A glutamate lies between two phenylalanines on one strand of the target, a membrane-bound protein from Bastillevirus. The binder is a nanobody, numbered sequentially along its chain. All structures and binding outcomes here are predictions, with no affinity measurements behind them.

Target sequence, possibly a single domain: MNGIADLSKLEGYDELHKSVTVATFRDSSDPIRMEVALFEVVDGEAFVELFSKDEKDGDVVSIVLDEGKVDELIEALQKAKKLKEELYYVY

Starting nanobody: QVQLVETGGGLVQPGGSLRLSCTASGFTSNVSYMTWYRQAPGKQRELVAVIIIDLGIANYTDSVRGRFTISRDNTKNMVYLQMNSLKPEDTAVYYCNVGRRESWGQGTQVTVSS

The predicted pose of the binder on its target:
Amino acid sequence: MNGIADLSKLEGYDELHKSVTVATFRDSSDPIRMEVALFEVVDGEAFVELFSKDEKDGDVVSIVLDEGKVDELIEALQKAKKLKEELYYVY
Amino acid sequence: QVQLVETGGGLVQPGGSLRLSCTASGFTSNVSYMTWYRQAPGKQRELVAVIIIDLGIANYTDSVRGRFTISRDNTKNMVYLQMNSLKPEDTAVYYCNVGRRESWGQGTQVTVSS
């Protein structure tokens, strides 16, 4: 059973949202806040959420990823990191 | 900015029905799900129902399953909560939200009492 109370066992579990924020990112002095989270659809499956908020104007983006899209994003990020390090690295 | 307005609450007898509406105004870009929460006097706010828009999935907490239905109007930024077979324990202020931890509206009071 996916999504079984496993989230409730995790540090930082938010009982109100049935979620755990896994990571929070902010670009330098940019007002954009980004998060990767797990959330549980009530009594159901857990999903990965990409969340961003522009703290200046309150604009939000919330994207729920299925399992295949999570893997695709991981691969894309690894590729981007490798290219940056090998081709465009700047000291 | 996202502004949330809940309407449709009221006083009903046990077994009655109400339909709540949630209007999200302002810029809402690419949010994947909307939720209804409720908060009874002296209790913590709890999640009631969620709809994941792009996956076509709706789900509910056990205490309302089979009695409440979350839905949305595809042509409007509106989400509904149809509440049937209401019970006194459903008495609460009901809130909607876009994603999680967004700003909260003032909510709409639902009171189920004979």

Each variant is made from and compared with the reference, the best design so far. The first reference is the starting nanobody, which has no reliable binding pose. Substitutions are always in the binder.

## Variant 1

There is reason to expect that Phe27 to Glu in CDR1, with Ile57 to Thr in CDR2, leaves binding about the same. Two hydrophobic side chains become polar, but the pose stays uncertain and neither is kept.

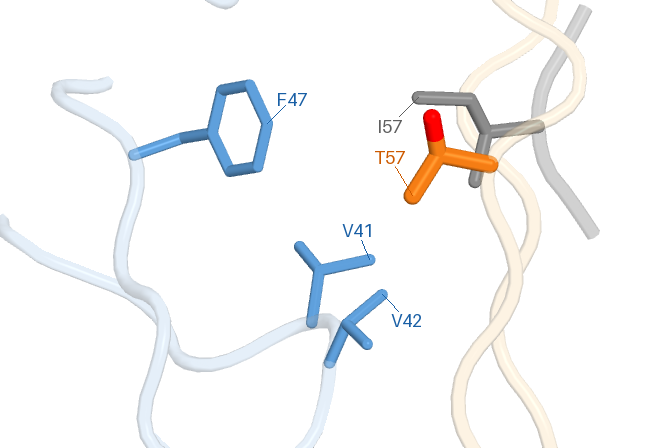
Ile57 to Thr with target Val41, Val42 and Phe47; close-ups show old side chains in gray, new ones in orange and target residues in blue. Each close-up shows one of several predicted models, with close polar atoms joined by dashes; the description keeps to bonds found in a majority of the models.

## Variant 2

Ile52 to Leu in CDR2, with Arg100 to Lys in CDR3, is predicted to bind more loosely than the reference. Both substitutions are conservative, and without a dependable pose no contact explains the decline. They are dropped.

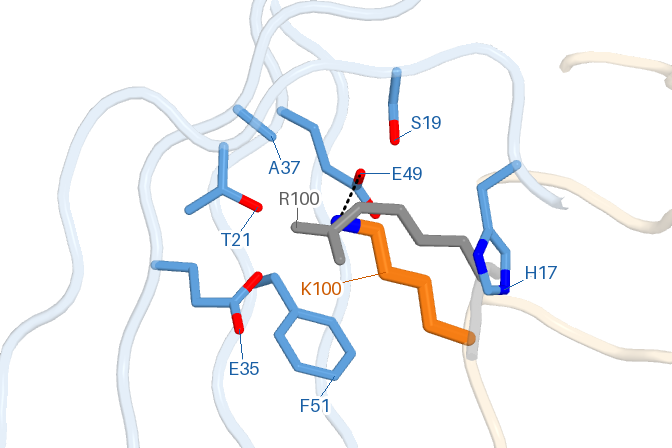
Arg100 to Lys with target His17, Glu35, Glu49 and nearby residues.

## Variant 3

Computationally, the binder carrying Gly99 to Tyr and Arg100 to Tyr binds comparably to the reference. Two aromatic rings in CDR3 fail to settle the pose, so the starting design remains.

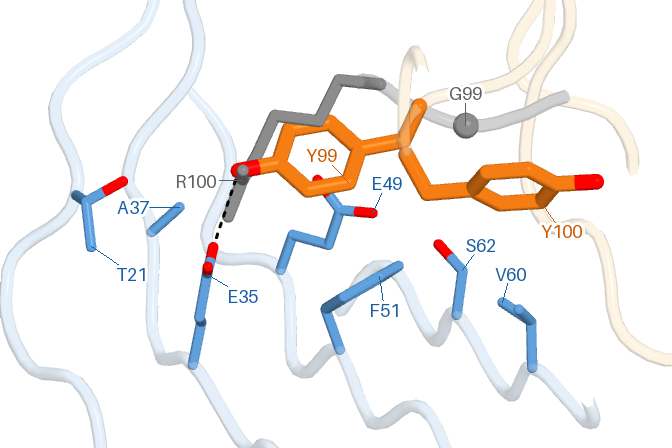
Gly99 to Tyr and Arg100 to Tyr with target residues including Glu49, Phe51 and Ser62.

## Variant 4

In silico, Val50 to Gly in CDR2 looks like an upgrade. A credible pose appears, in which Gly50 only grazes target Val41 and Val42. Since glycine offers so little contact, removing the branched side chain probably makes room for the target or lets CDR2 adjust. This becomes the reference.

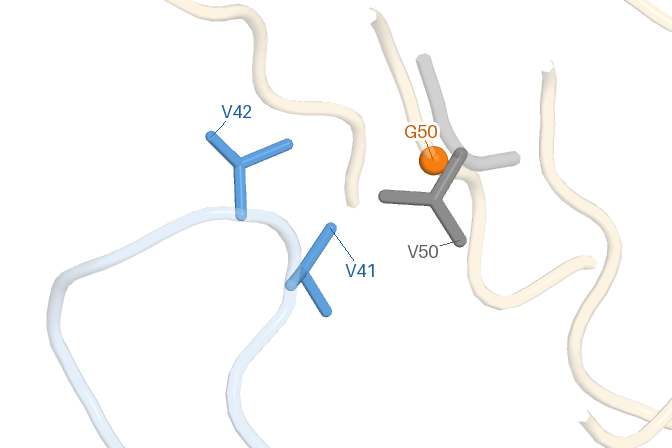
Val50 to Gly with target Val41 and Val42.

## Variant 5

The variant with Ser32 to His in CDR1 is predicted to underperform the reference. Ser32 pairs backbone to backbone with target Ser62 and lies against Ile63 and Val64. Histidine loses the hydrogen bonds and only brushes Ser62 and Ile63, suggesting that its ring is too bulky for this close approach to the strand. Serine stays.

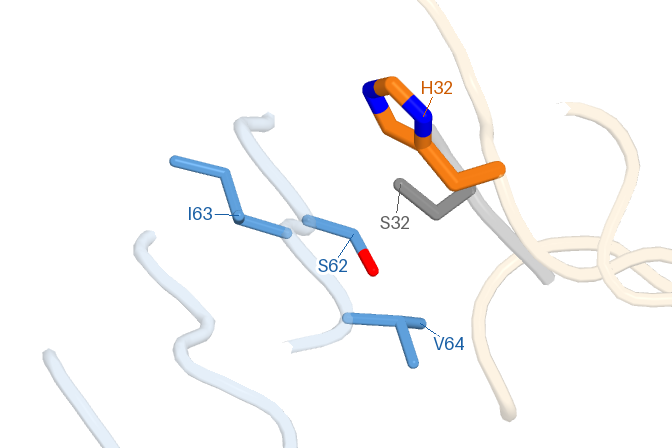
Ser32 to His with target Ser62, Ile63 and Val64.

## Variant 6

Arg100 to Lys alone is expected to weaken binding. Arginine forms a salt bridge with target Glu49, hydrogen-bonds through the backbone with His17, and rests against His17, Ser19 and Phe39. Lysine keeps only the Phe39 contact, and binder Tyr37 and Asn59 each lose a hydrogen bond. Positive charge alone apparently does not preserve these polar contacts, and the substitution is discarded.

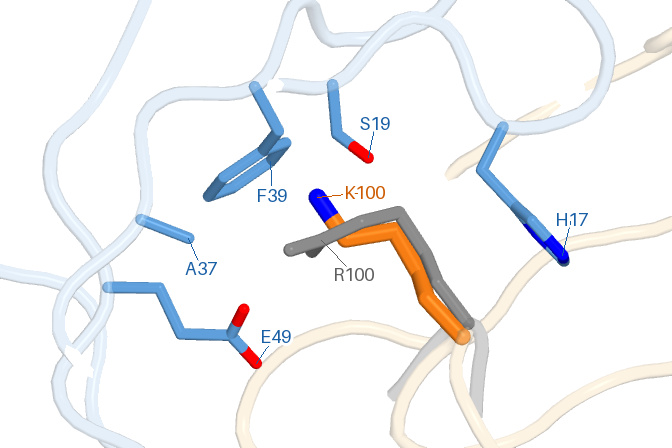
Arg100 to Lys with target His17, Ser19, Ala37, Phe39 and Glu49.

## Variant 7

Gly99 to Ser with Arg101 to Asn is modelled as probably looser than the reference. Ser99 gains a hydrogen bond to target Ser62. However, Arg101 bridges target Glu35 and Glu49 and leans on Phe51, whereas Asn101 scarcely reaches His17. Binder Asn59 also loses its hydrogen bonds to target Asp43. The losses seem to outweigh the gain, and the pair is set aside.

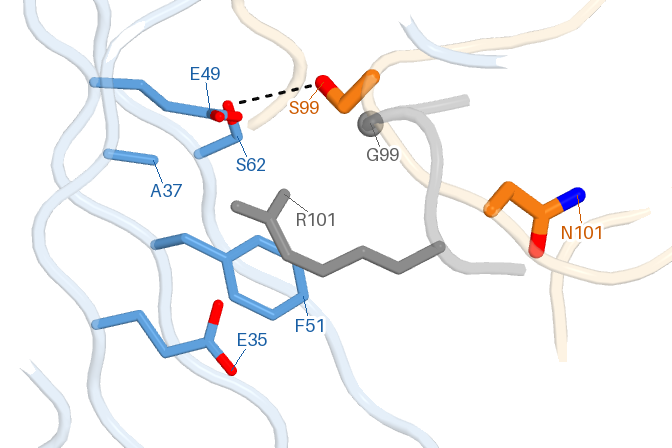
Gly99 to Ser and Arg101 to Asn with target Glu35, Ala37, Glu49, Phe51 and Ser62.

## Variant 8

Computationally, Asn59 to Lys in CDR2, with Gly99 to Val, binds far less favorably than the reference. No reliable pose survives. Asn59 normally hydrogen-bonds to the backbone of target Val41 and Asp43 and to the Asp43 side chain, a network that lysine is unlikely to reproduce. Valine might also crowd target Glu49, so the blame cannot be divided. Neither is kept.

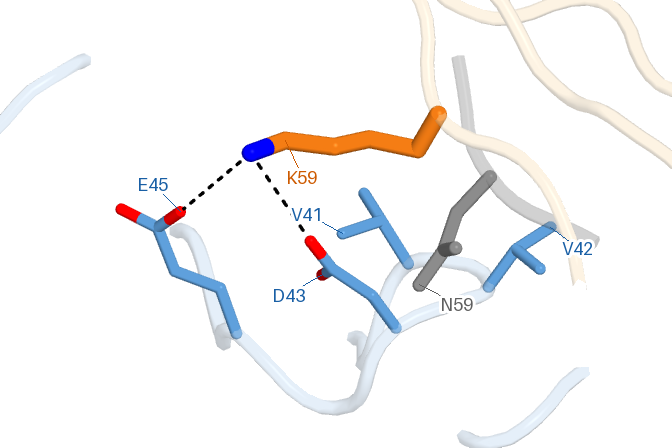
Asn59 to Lys with target Val41, Val42, Asp43 and Glu45.

## Variant 9

In silico, Asn30 to Thr in CDR1, with Arg100 to Ser, looks roughly neutral. Thr30 preserves the backbone pairing with target Ser62. Ser100 gives up the salt bridge but, unlike lysine, hydrogen-bonds to target Glu49 and still touches Phe39. A polar link to Glu49 may therefore matter more than charge. The reference is unchanged.

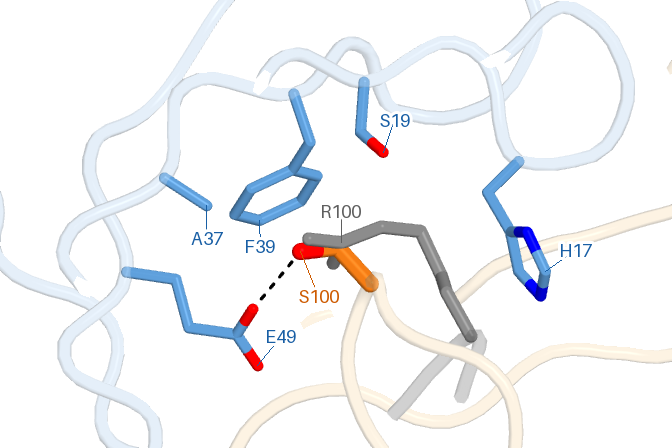
Arg100 to Ser with target His17, Ser19, Ala37, Phe39 and Glu49.

## Variant 10

The variant with Ser32 to Asp and, in CDR2, Asp54 to Asn is predicted to outperform the reference. Asp32 retains the pairing with target Ser62, fits against Ser62, Ile63 and Val64, and adds a hydrogen bond to the Val64 backbone. A short polar side chain seems to suit this strand. Position 54 makes no consistent contact before or after, although removing its charge could help near an acidic target. Their contributions cannot be separated, and both enter the new reference.

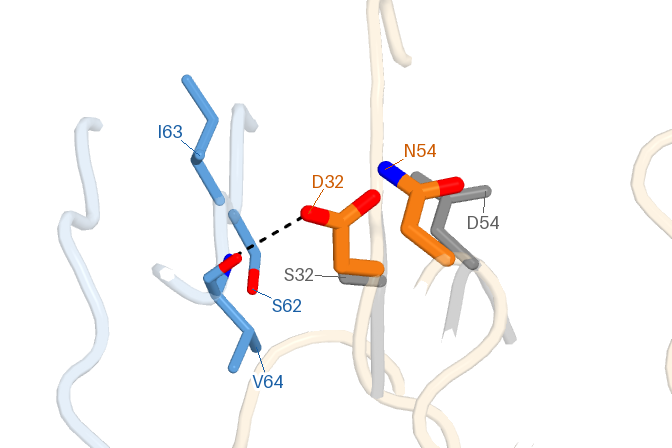
Ser32 to Asp and Asp54 to Asn with target Ser62, Ile63 and Val64.

## Variant 11

There is reason to expect that Ile57 to Lys makes binding much weaker. Both residues contact target Phe47, and lysine even adds a salt bridge with Glu45, while binder Tyr37 trades a hydrogen bond to target Leu16 for one to His17. These contacts do not explain so large a drop, though isoleucine may cover the aromatic ring better. Ile57 stays.

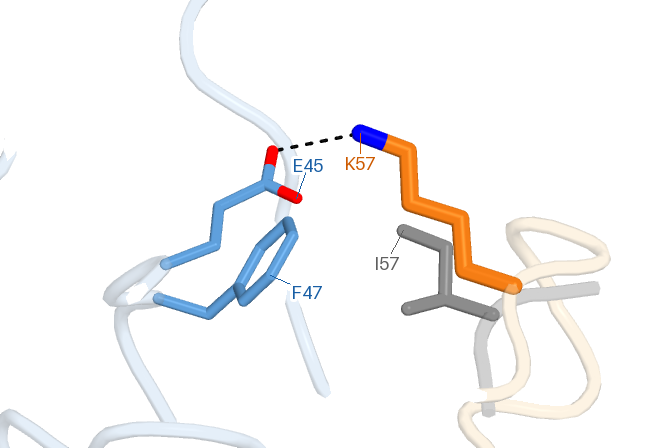
Ile57 to Lys with target Glu45 and Phe47.

## Variant 12

Gly50 to Leu with Leu55 to Asp, both in CDR2, is modelled as far looser than the reference. The pose becomes unreliable. Leucine restores bulk at position 50, where losing valine helped, and aspartate puts negative charge where Leu55 lies against target Phe47 and Asp66. Either crowding or repulsion could be responsible, and both substitutions are dropped.

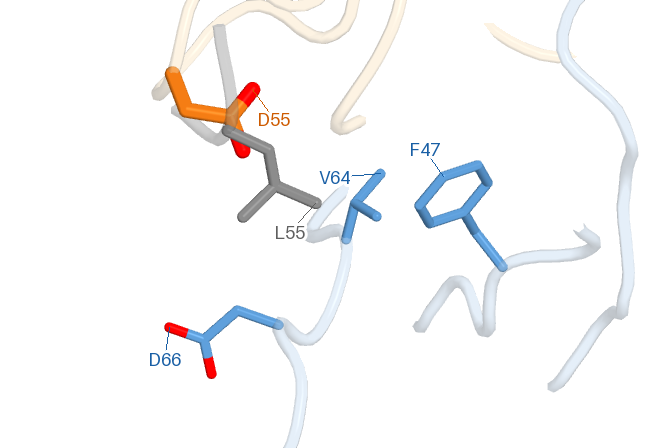
Leu55 to Asp, laid onto the reference pose, with target Phe47, Val64 and Asp66.

## Variant 13

Computationally, the binder carrying Asn59 to Tyr binds far less favorably than the reference. Tyrosine still touches target Val41 and Val42 but makes none of asparagine's hydrogen bonds to Val41 and Asp43. Binder Val31, Tyr33 and Tyr37 lose contacts too. This single substitution suggests that the target loop needs a compact amide, and Asn59 is retained.

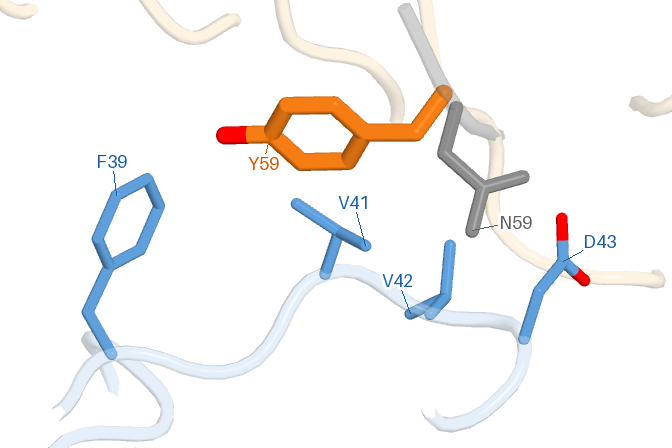
Asn59 to Tyr with target Phe39, Val41, Val42 and Asp43.

## Variant 14

In silico, Gly99 to Ser with Arg101 to Asn, now alongside Asp32 and Asn54, looks like an upgrade. Where glycine makes only glancing contacts, Ser99 hydrogen-bonds to target Glu49 and sits against Phe51. Asn101 gives up arginine's Glu35 salt bridge and Phe51 contact, but hydrogen-bonds to target Lys53 and touches Val60. Unlike in variant 7, binder Asn59 keeps its hydrogen bonds. The intervening substitutions may seat CDR3 differently, giving the same pair better partners. This becomes the reference.

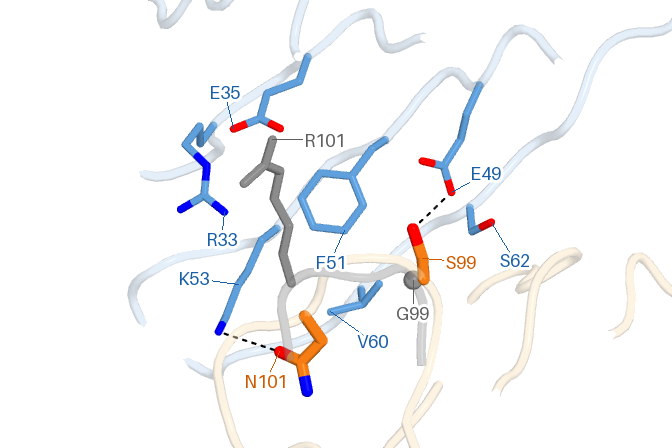
Gly99 to Ser and Arg101 to Asn with target residues including Glu49, Phe51, Lys53 and Val60.

## Variant 15

The variant with Ala58 to Thr in CDR2 and Glu102 to Asp in CDR3 is predicted to match the reference. Position 58 has no lasting target contact either way. Glu102 bridges target Arg33 and Lys53, while the shorter aspartate reaches only Lys53. A new backbone hydrogen bond between binder Val2 and target Asp57 may compensate. Neither substitution is adopted.

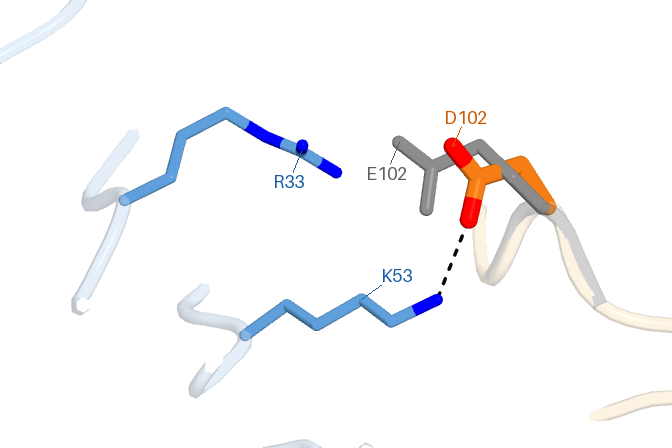
Glu102 to Asp with target Arg33 and Lys53.

## Variant 16

Tyr33 to Trp in CDR1, with Ser99 to Gly, is expected to weaken binding. Tryptophan keeps tyrosine's contacts with target Phe39 and Ser62 but exchanges Val41 for Glu49. Glycine forfeits the Glu49 hydrogen bond and most contact with Phe51, and binder Thr28, Ser29 and Tyr37 also lose contacts. Either substitution could account for the decline, and neither is kept.

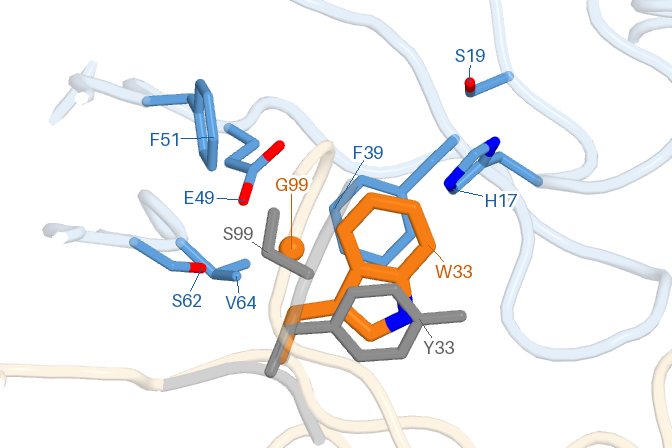
Tyr33 to Trp and Ser99 to Gly with target residues including Phe39, Glu49, Phe51 and Ser62.

## The final design and its site

Variant 14 is the best overall, carrying Ser32 to Asp, Val50 to Gly, Asp54 to Asn, Gly99 to Ser and Arg101 to Asn. It is predicted to bind far better than the start, with moderate confidence in the interface.

Final nanobody: QVQLVETGGGLVQPGGSLRLSCTASGFTSNVDYMTWYRQAPGKQRELVAGIIINLGIANYTDSVRGRFTISRDNTKNMVYLQMNSLKPEDTAVYYCNVSRNESWGQGTQVTVSS

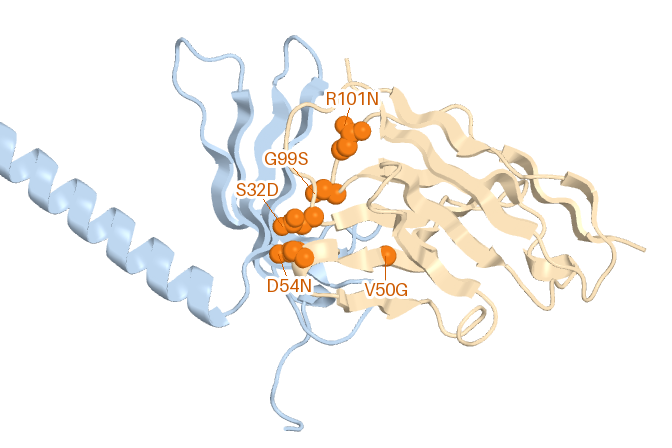
The final complex, with the target in pale blue, the binder in pale orange and side chains that differ from the start as orange spheres.

The predictions favor a CDR1 that pairs with the target strand at Ser62 through binder positions 30 and 32, with a short polar residue at 32. In CDR2 they favor glycine at 50 and asparagine at 59, facing the target loop from Val41 to Asp43. Binder Ile52, Leu55 and Ile57 give target Phe47 a hydrophobic cover, and Tyr33 lies against target Phe39 and Val41.

In CDR3, the favored arrangement is polar: Ser99 and Arg100 engage target Glu49, while Asn101 and Glu102 meet target Lys53. The advantage of Ser99 with Asn101 appears only once Asp32 and Asn54 are present.

The predictions disfavor histidine at 32, lysine at 57 or 100, and tyrosine at 59. They also caution against bulk at 50, an acid at 55 and lysine at 59, although those substitutions are seen only in pairs.